# Side-chain substitutions in a minibinder against a sea urchin C2 domain

The binder covers a stretch of β-sheet and its bordering loops on a C2 domain-containing protein from Euechinoidea. Nonpolar side chains lie among glutamines and small hydroxyl-bearing residues on this surface, with tyrosines and charged groups around them.

Target sequence: MITGNLGRLLISLAYLPSLERLSCVILRAKDVKCEKGTNVSSLETYVKVTLMCGVDKVKSRKTAIIRGTDNPVYTESLCFVVPMSYIDETSLVIQLTQHAQLKKDKILGQVILGPYIYTQGSAISHWGKMLARREAAKQWHNLYL

The starting design is a 63-residue minibinder: MMESYLELIAKFRGLSPKQRKAFIKALRKSKSKRLRFNAAVILDTYKKGNGGDFDFDEDLDDQ

The predicted pose of the binder on its target:
């Protein structure tokens, strides 16, 4: 229903078990759909990444705000400490968010990455590639709400 | 069908405000980890603090 044209987000994932480090690099977005009433020249966006353990929020991190484009380039690494014993219960809720000066920020689109128990489709394959590879796995994701 | 996030959010969006509260409440009490997880994400996504239109009573979310 709402999986159409909210834009796409390019994400790179890496997990380094020896360091217990989950790295989520937010590279850039494409064709972001602004909130009604916002023109692109005044658009301000950032990406919030929330680490989940089961149903619980553990930690959130945000990129810097990028202004004036619906094709923002963030190129920002957001890292989390995730012990190997918890990786099967770990997911990332990734929210592309419109910043507002005089009203509440608004989520424009999101993607959930993680194992099969919590996600589906291409998010599962991205998580699997992250776990199986020694190198970061980079993949585009369609944003949804 | 009802277990994927996309299927659940489509159903949630088609419900009235009262039905949305009941829907989320039921999912939060489910024995399914997937359904409880999906409920938590939907709640966060649509709450007024994130620019949404869903008013959920926090006092009821642990029951």
């Amino acid at each position: 229903m709402i999986t159409g044209n909210l834009g796409r987000l390019l994400i790179s994932l890496a997990y380094l078990p020896s360091l217990e480090r989950l790295s989520c690099v937010i590279l850039r977005a494409k064709d972001v759909k602004c909130e009604k009433g916002t023109n692109v020249s005044s658009l301000e966006t950032y990406v919030k990444v929330t680490l989940m353990c089961g149903v619980d929020k553990v930690k959130s991190r945000k990129t810097a705000i990028i202004r004036g484009t619906d094709n923002p380039v963030y190129t920002e690494s957001l890292c989390f400490v995730v012990p190997m014993s918890y990786i099967d219960e770990t997911s990332l809720v990734i929210q592309l968010t419109q910043h507002a000066q005089l009203k509440k920020d608004k989520i424009l689109g999101q993607v959930i990455l993680g194992p099969y128990i919590y996600t589906q489709g291409s998010a599962i394959s991205h998580w699997g590639k992250m776990l199986a590879r020694r190198e970061a796995a980079k993949q585009w994701h369609n944003l949804y709400l | 069908m009802m277990e994927s996030y996309l299927e659940l959010i489509a159903k949630f969006r088609g419900l009235s405000p009262k039905q949305r509260k009941a829907f989320i409440k039921a999912l939060r009490k489910s024995k399914s980890k997937r359904l409880r997880f999906n409920a938590a994400v939907i709640l966060d996504t649509y709450k007024k603090g994130n620019g949404g239109d869903f008013d959920f009573d926090e006092d009821l979310d642990d029951q």

Binder helix 3 lies across the sheet, over target M52, V93 and I112, while helix 1 approaches the target's two termini. Each mutant is made from, and compared with, the best design so far, called the baseline. However plausible, all structures and binding effects described here are computed, not measured.

## 1. R13->W and G51->D

The mutant carrying R13->W and G51->D is predicted to bind far less avidly than the baseline. In the baseline, binder R13 rests against target I2, and the backbone of binder G51 hydrogen-bonds to target D105 and K106. The mutant has no reliable bound model. Tryptophan may be too bulky, or aspartate may restrict a loop that needs glycine's flexibility.

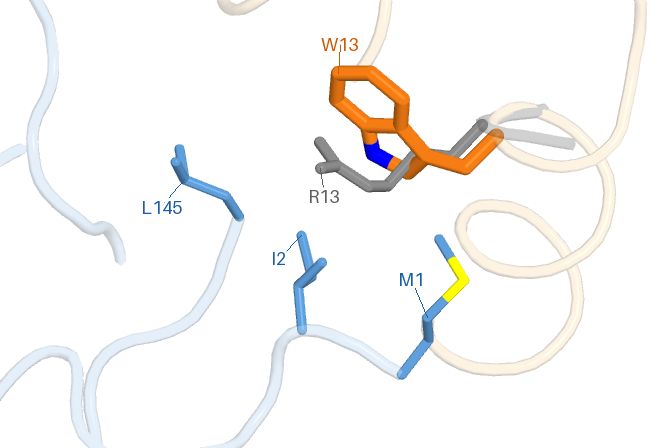
R13->W overlaid on the earlier design's pose, with the old side chain gray, the new one orange, and target M1, I2 and L145 blue. Dashes in these pictures mark polar contacts in a single prediction; the text counts only contacts that most of the models share.

## 2. F37->H, Y46->G and N50->D

Applied to the baseline, F37->H, Y46->G and N50->D are predicted to disfavor binding strongly. Binder F37, on helix 3, normally sits among target M52, V55, S91, I112 and Y118, while binder Y46 and N50 meet target L145 and I107, respectively. The mutant cannot be placed with confidence. A more polar ring plausibly suits that largely nonpolar patch poorly, although the other substitutions may contribute.

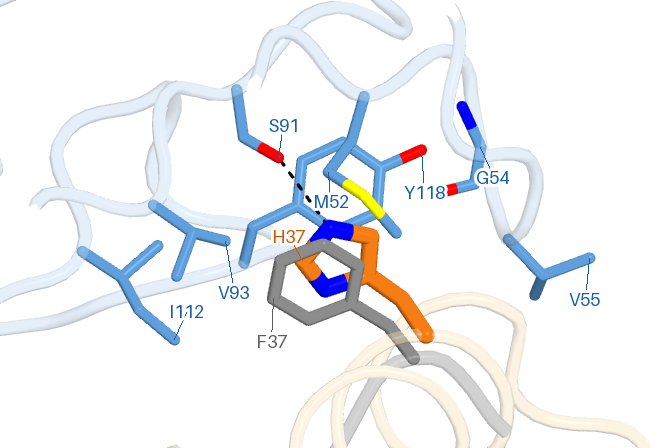
F37->H among target M52, V55, S91, I112 and Y118.

## 3. I9->V

The I9->V mutant looks, in prediction, like a better binder than the baseline. On binder helix 1, isoleucine only grazes target L145, whereas valine settles against it; binder R13 meanwhile loses contact with target I2. Valine keeps the branched, nonpolar character with one carbon fewer, which may let the helix sit closer. This mutant becomes the baseline.

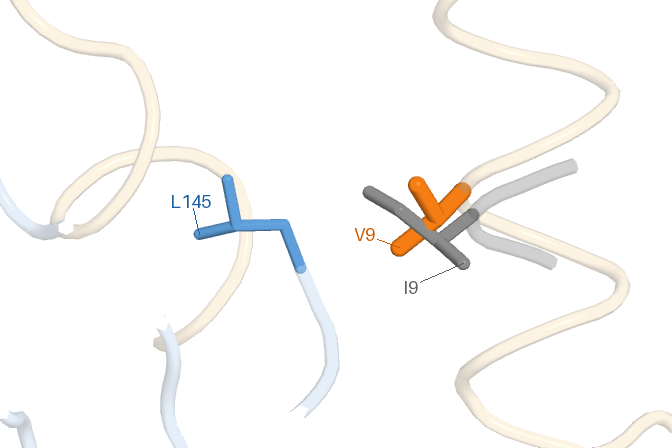
I9->V beside target L145.

## 4. M2->V and V9->Y

M2->V with V9->Y is expected to make the design a much looser binder than the baseline. Binder M2 merely brushes target Y116, but binder V9 is seated against target L145. Crowding by the much larger tyrosine is a reasonable suspicion, though no dependable model of the complex is available to support it.

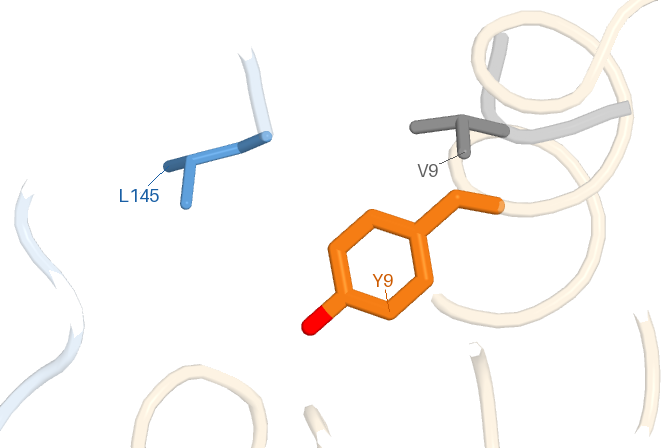
V9->Y beside target L145.

## 5. S4->D and N38->G

S4->D and N38->G may render the binder far less potent than the baseline in predicted binding. Binder S4 and N38 lie at the fringe of target Q120 and Y118, respectively, and such slight contacts do not explain why the mutant lacks a credible pose. Glycine, a poor helix former, might destabilize helix 3.

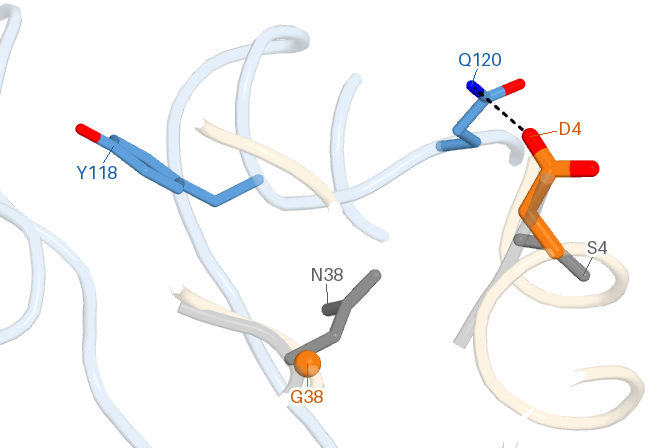
S4->D and N38->G with target Y118 and Q120.

## 6. K33->R and D44->L

The mutant carrying K33->R and D44->L is expected to bind more avidly than the baseline. At binder position 33, arginine preserves lysine's salt bridge to target E89 and its contact with target I117. Farther along helix 3, binder position 44 gives up a salt bridge to target K57 and a hydrogen bond to target Q95, and leucine instead lies against target T50 and V93. Binder A40 takes over from F37 at target V55, and binder K47 no longer sits near the like charge of target K57.

Covering the sheet with leucine may be worth more than polar bonds that compete with water, but neither substitution is tested alone. Both enter the baseline.

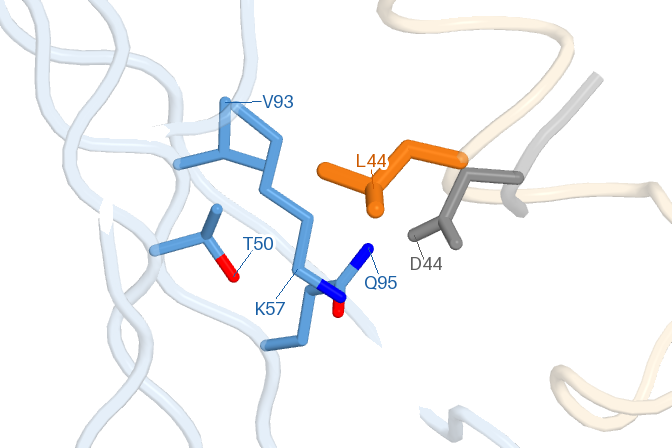
D44->L with target T50, K57, V93 and Q95.

## 7. T45->R

Applied to the baseline, T45->R is computed to be roughly binding-neutral. The binder's threonine, on helix 3, hydrogen-bonds to target Q110. Arginine loses that bond but stretches along target Q110 and I107, while binder Y5 parts from target Y144. The gains and losses appear to cancel, and the baseline keeps T45.

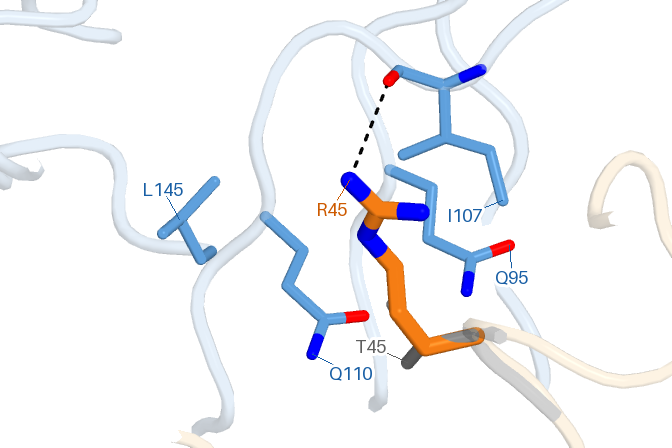
T45->R with target Q95, I107, Q110 and L145.

## 8. M2->E, Y5->D and R34->D

With M2->E, Y5->D and R34->D, the mutant is modelled as a far worse binder than the baseline. Binder M2 is peripheral, but binder Y5 hydrogen-bonds to target Q110 and leans on target I112 and Y144, and binder R34 bonds to the backbone of target Y116 and I117. No trustworthy pose emerges, perhaps because aspartate supplies neither tyrosine's ring nor arginine's hydrogen-bond donors.

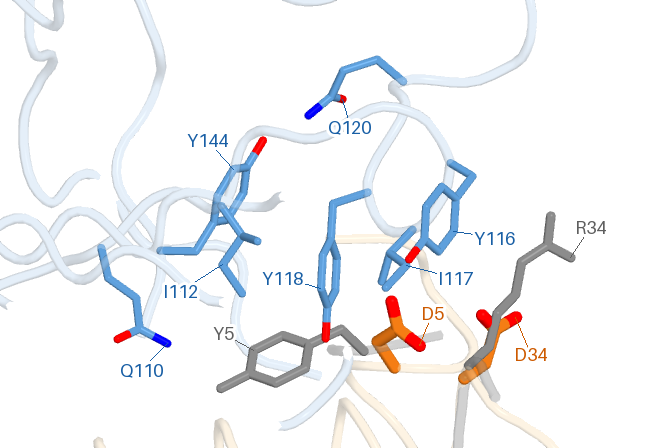
R34->D and Y5->D with target Q110, I112, Y116, I117 and Y144.

## 9. Y5->E, L6->F and F37->K

Y5->E, L6->F and F37->K are predicted to make binding much looser than in the baseline. Binder Y5 and F37 ordinarily share target I112, and binder L6 touches target Y144. The mutant's placement is uncertain, but exchanging both rings for charged groups would presumably make this surface costly to bury.

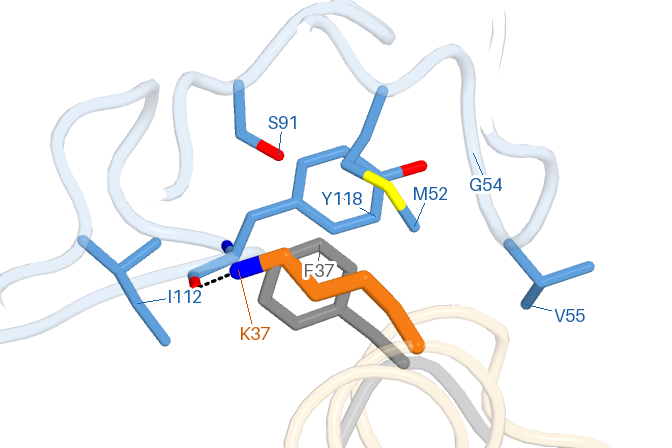
F37->K among target M52, S91, I112 and Y118.

## 10. Y5->R

Y5->R may, by prediction, leave the binder less potent at binding than the baseline. From helix 1, arginine still reaches target I112 and adds a hydrogen bond to the backbone of target L145, but tyrosine's contacts with target Q110 and Y144 disappear. Elsewhere, binder L44 gains target M52 and Q95 as partners, while binder A40 leaves target V55. A flexible, charged chain seems an incomplete replacement for the ring.

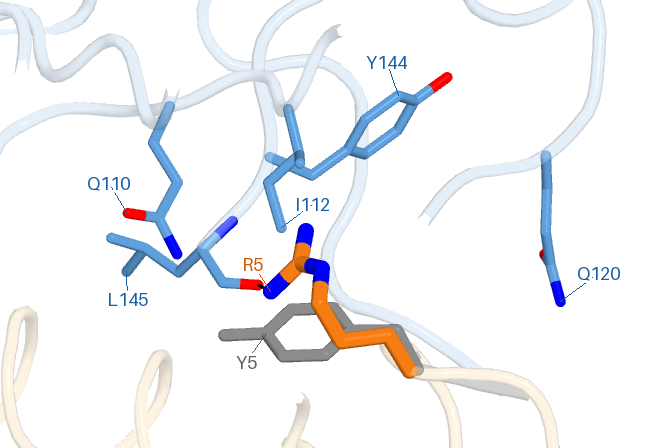
Y5->R with target Q110, I112, Y144 and L145.

## 11. Y5->E

The Y5->E mutant is predicted to bind less avidly than the baseline. Glutamate hydrogen-bonds to target Y144 but forfeits the ring's packing and its bond to target Q110, and binder V41 separates from target V93. Again, a new polar bond apparently fails to repay the loss of tyrosine. The predicted penalty is smaller than in mutant 9, suggesting that L6->F, F37->K or both add harm there.

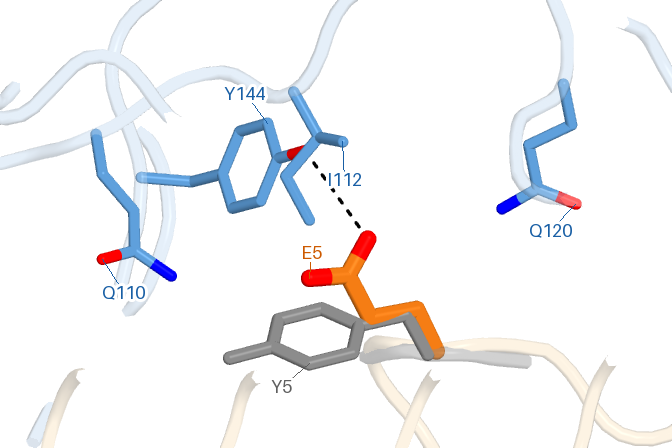
Y5->E with target Q110, I112, Q120 and Y144.

## 12. L6->A, R33->K and F37->L

Introduced into the baseline, L6->A, R33->K and F37->L are expected to disfavor binding heavily. Binder A6 no longer reaches target Y144, whereas binder K33 keeps the salt bridge to target E89. Binder L37 retains target M52 and Y118 but loses S91 and I112. Along the same helix, binder A40 and L44 release target V55 and T50, although binder T45 gains target I107. The smaller nonpolar side chains probably leave the interface underfilled.

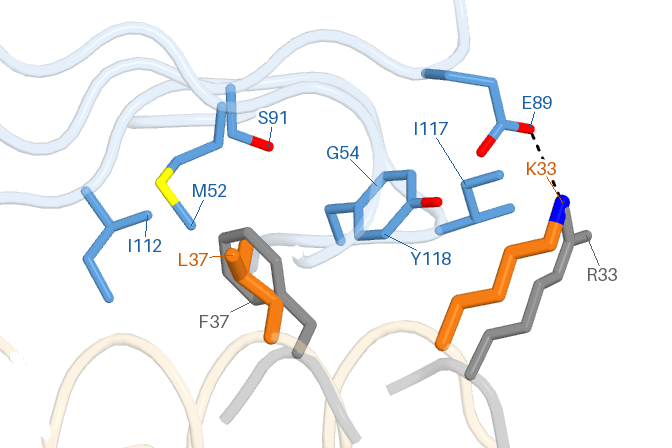
F37->L and R33->K with target M52, E89, S91, I112, I117 and Y118.

## 13. R34->M and F37->M

The mutant with R34->M and F37->M looks, as modelled, like a much worse binder than the baseline. The side chain of binder M34 cannot donate hydrogen bonds and only skims target Y116 and I117. Binder M37 meets target G54 in place of phenylalanine's partners, target M52, S91, I112 and Y118. Hydrophobicity alone seems insufficient at position 37, though the lost arginine may share responsibility.

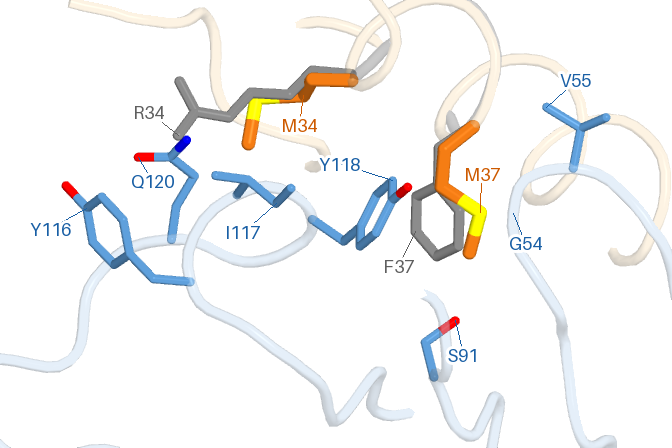
F37->M and R34->M with target G54, S91, Y116, I117 and Y118.

## 14. M2->I and L44->R

M2->I with L44->R is computed to yield a far looser binder than the baseline. Binder M2 scarcely reaches target Q120, while binder L44 covers target T50 and V93. No convincing bound arrangement is found. Arginine would bring positive charge onto that patch and near target K57, which makes it the more probable cause.

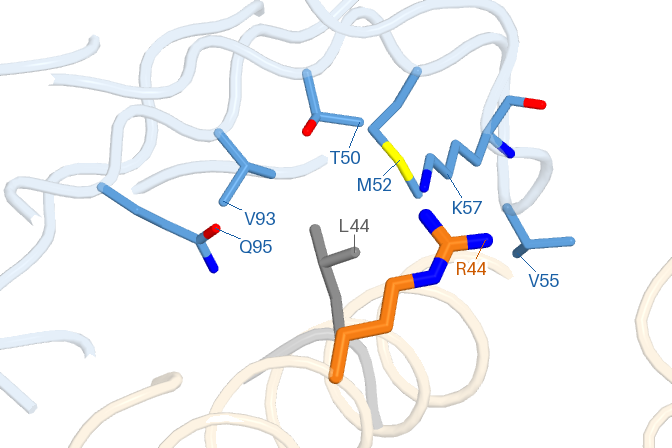
L44->R overlaid on the earlier design's pose, with target T50, K57, V93 and Q95.

## 15. Y5->I, L44->Y and K48->W

Y5->I, L44->Y and K48->W may greatly reduce predicted binding potency relative to the baseline. Binder I5 keeps only target I112, binder Y44 lies against target K57 instead of T50 and V93, and binder W48 loses lysine's faint contact with target K104. The whole binder shifts, and its T45 no longer hydrogen-bonds to target Q110. Tyrosine may be too large for leucine's site, although its effect is not isolated.

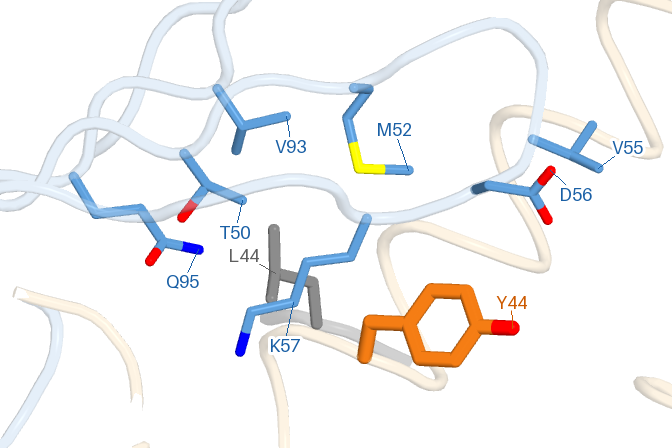
L44->Y with target T50, K57, V93 and Q95.

## 16. S4->L, L6->N and R34->I

The mutant carrying S4->L, L6->N and R34->I is predicted to bind less avidly than the baseline. Binder position 4 remains marginal to target Q120, while binder positions 5 and 6 both lose target Y144. Binder I34 still touches target I117 but lacks arginine's hydrogen bonds to that loop's backbone. Losses at either site could account for the decline.

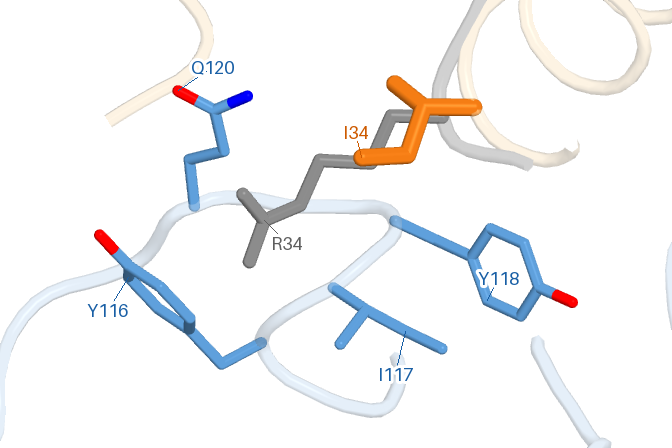
R34->I with target Y116, I117, Y118 and Q120.

## 17. V41->A and L44->K

Applied to the baseline, V41->A and L44->K are computed to disfavor binding strongly. Binder V41 and L44, a helical turn apart, together cover target T50, V93 and I112. The mutant has no well-defined pose. Alanine would thin this nonpolar layer, and lysine might be repelled by target K57.

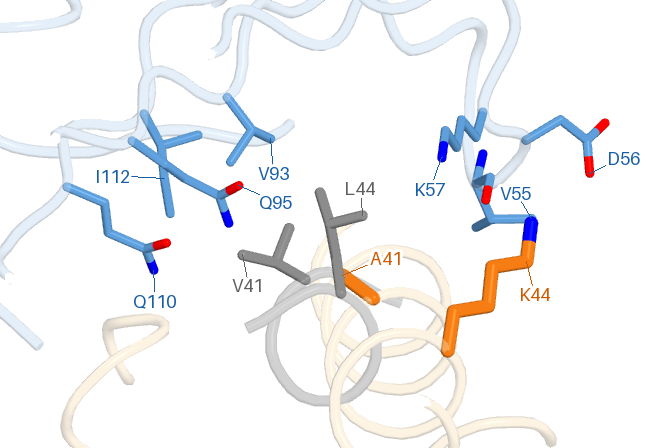
L44->K and V41->A overlaid on the earlier design's pose, with target K57, V93, Q95 and I112.

## 18. R33->A, A40->P and L44->K

With R33->A, A40->P and L44->K, the mutant looks in prediction like a far worse binder than the baseline. The original binder residues engage target E89 and I117, V55, and T50 and V93, respectively. Without a reliable model, several explanations remain open: alanine cannot form the salt bridge, proline may kink helix 3, and lysine again puts charge in leucine's place.

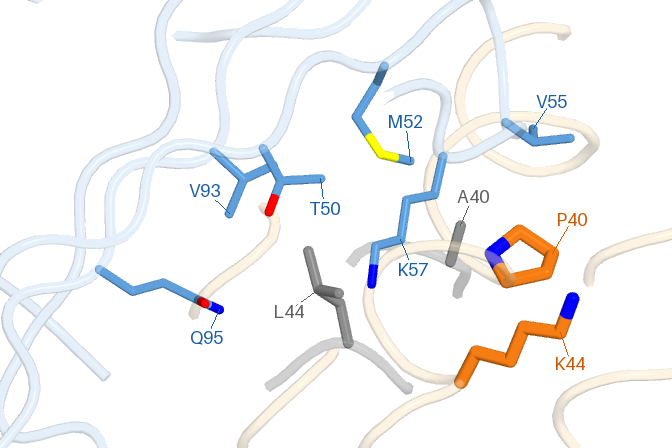
L44->K and A40->P overlaid on the earlier design's pose, with target T50, V55, K57 and V93.

## 19. L8->S, V9->I and A22->K

L8->S, V9->I and A22->K are predicted to make the design a tighter binder than the baseline. Binder positions 8, on helix 1, and 22, on helix 2, have no persistent target contact before or after. Binder V9 by now only grazes target L145, and the restored isoleucine lightly touches target Q110 and L145.

Nearby, binder Y5 and R13 gain hydrogen bonds to the backbone of target I112 and L145, respectively. Binder Y5 also relinquishes target Q110 and Y144, and binder V41 loses target V93. Helix 1 may have resettled, but the substituted residues' own contacts do not explain the gain. All three substitutions are carried forward.

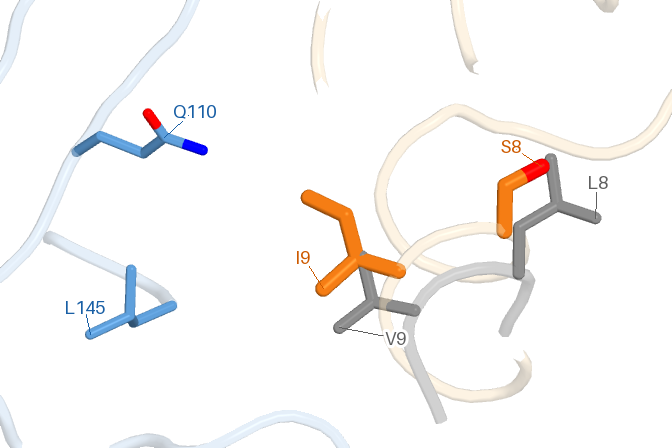
V9->I and L8->S with target Q110 and L145.

## The resulting design and the target's preferences

Mutant 19 is the best design overall and is predicted to bind far better than the start, with a confidently modelled interface. Its net substitutions are L8->S, A22->K, K33->R and D44->L.

Final sequence: MMESYLESIAKFRGLSPKQRKKFIKALRKSKSRRLRFNAAVILLTYKKGNGGDFDFDEDLDDQ

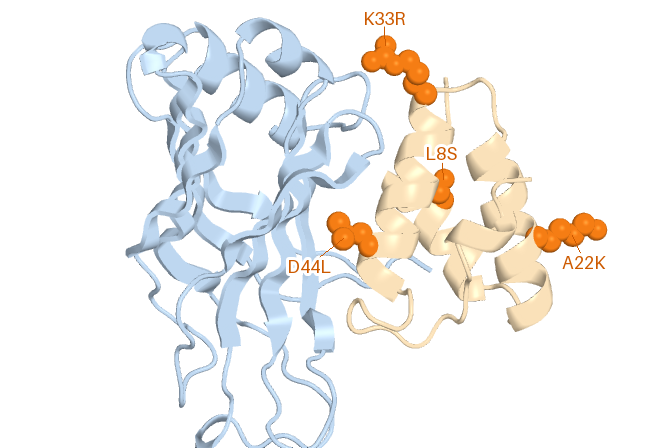
The final complex, with the target pale blue, the binder pale orange and the side chains that differ from the start as orange spheres.

The predictions favor a nonpolar face on binder helix 3, fitted closely to the sheet. Binder F37 lies against target S91, I112 and Y118, binder A40 and V41 meet target V55 and I112, and binder L44 covers target T50 and V93. Shape seems to matter alongside hydrophobicity: every replacement of F37 or L44 fares far worse, although always in company with other substitutions.

Around this core, the favored design uses binder R33 to pair with target E89, binder R34 to donate hydrogen bonds to the backbone of target Y116 and I117, and binder T45 to engage target Q110, where arginine does about as well. On helix 1, the models prefer tyrosine at position 5 and, less certainly, leucine at position 6. A modest branched side chain suits position 9, with valine ahead of isoleucine in the only isolated comparison.

The predictions argue most directly against charge at binder position 5. Combined substitutions also caution against polar or non-aromatic residues at 37, positive charge or a bulky ring at 44, a large ring at 9, loss of arginine at 34, and glycine or proline within helix 3.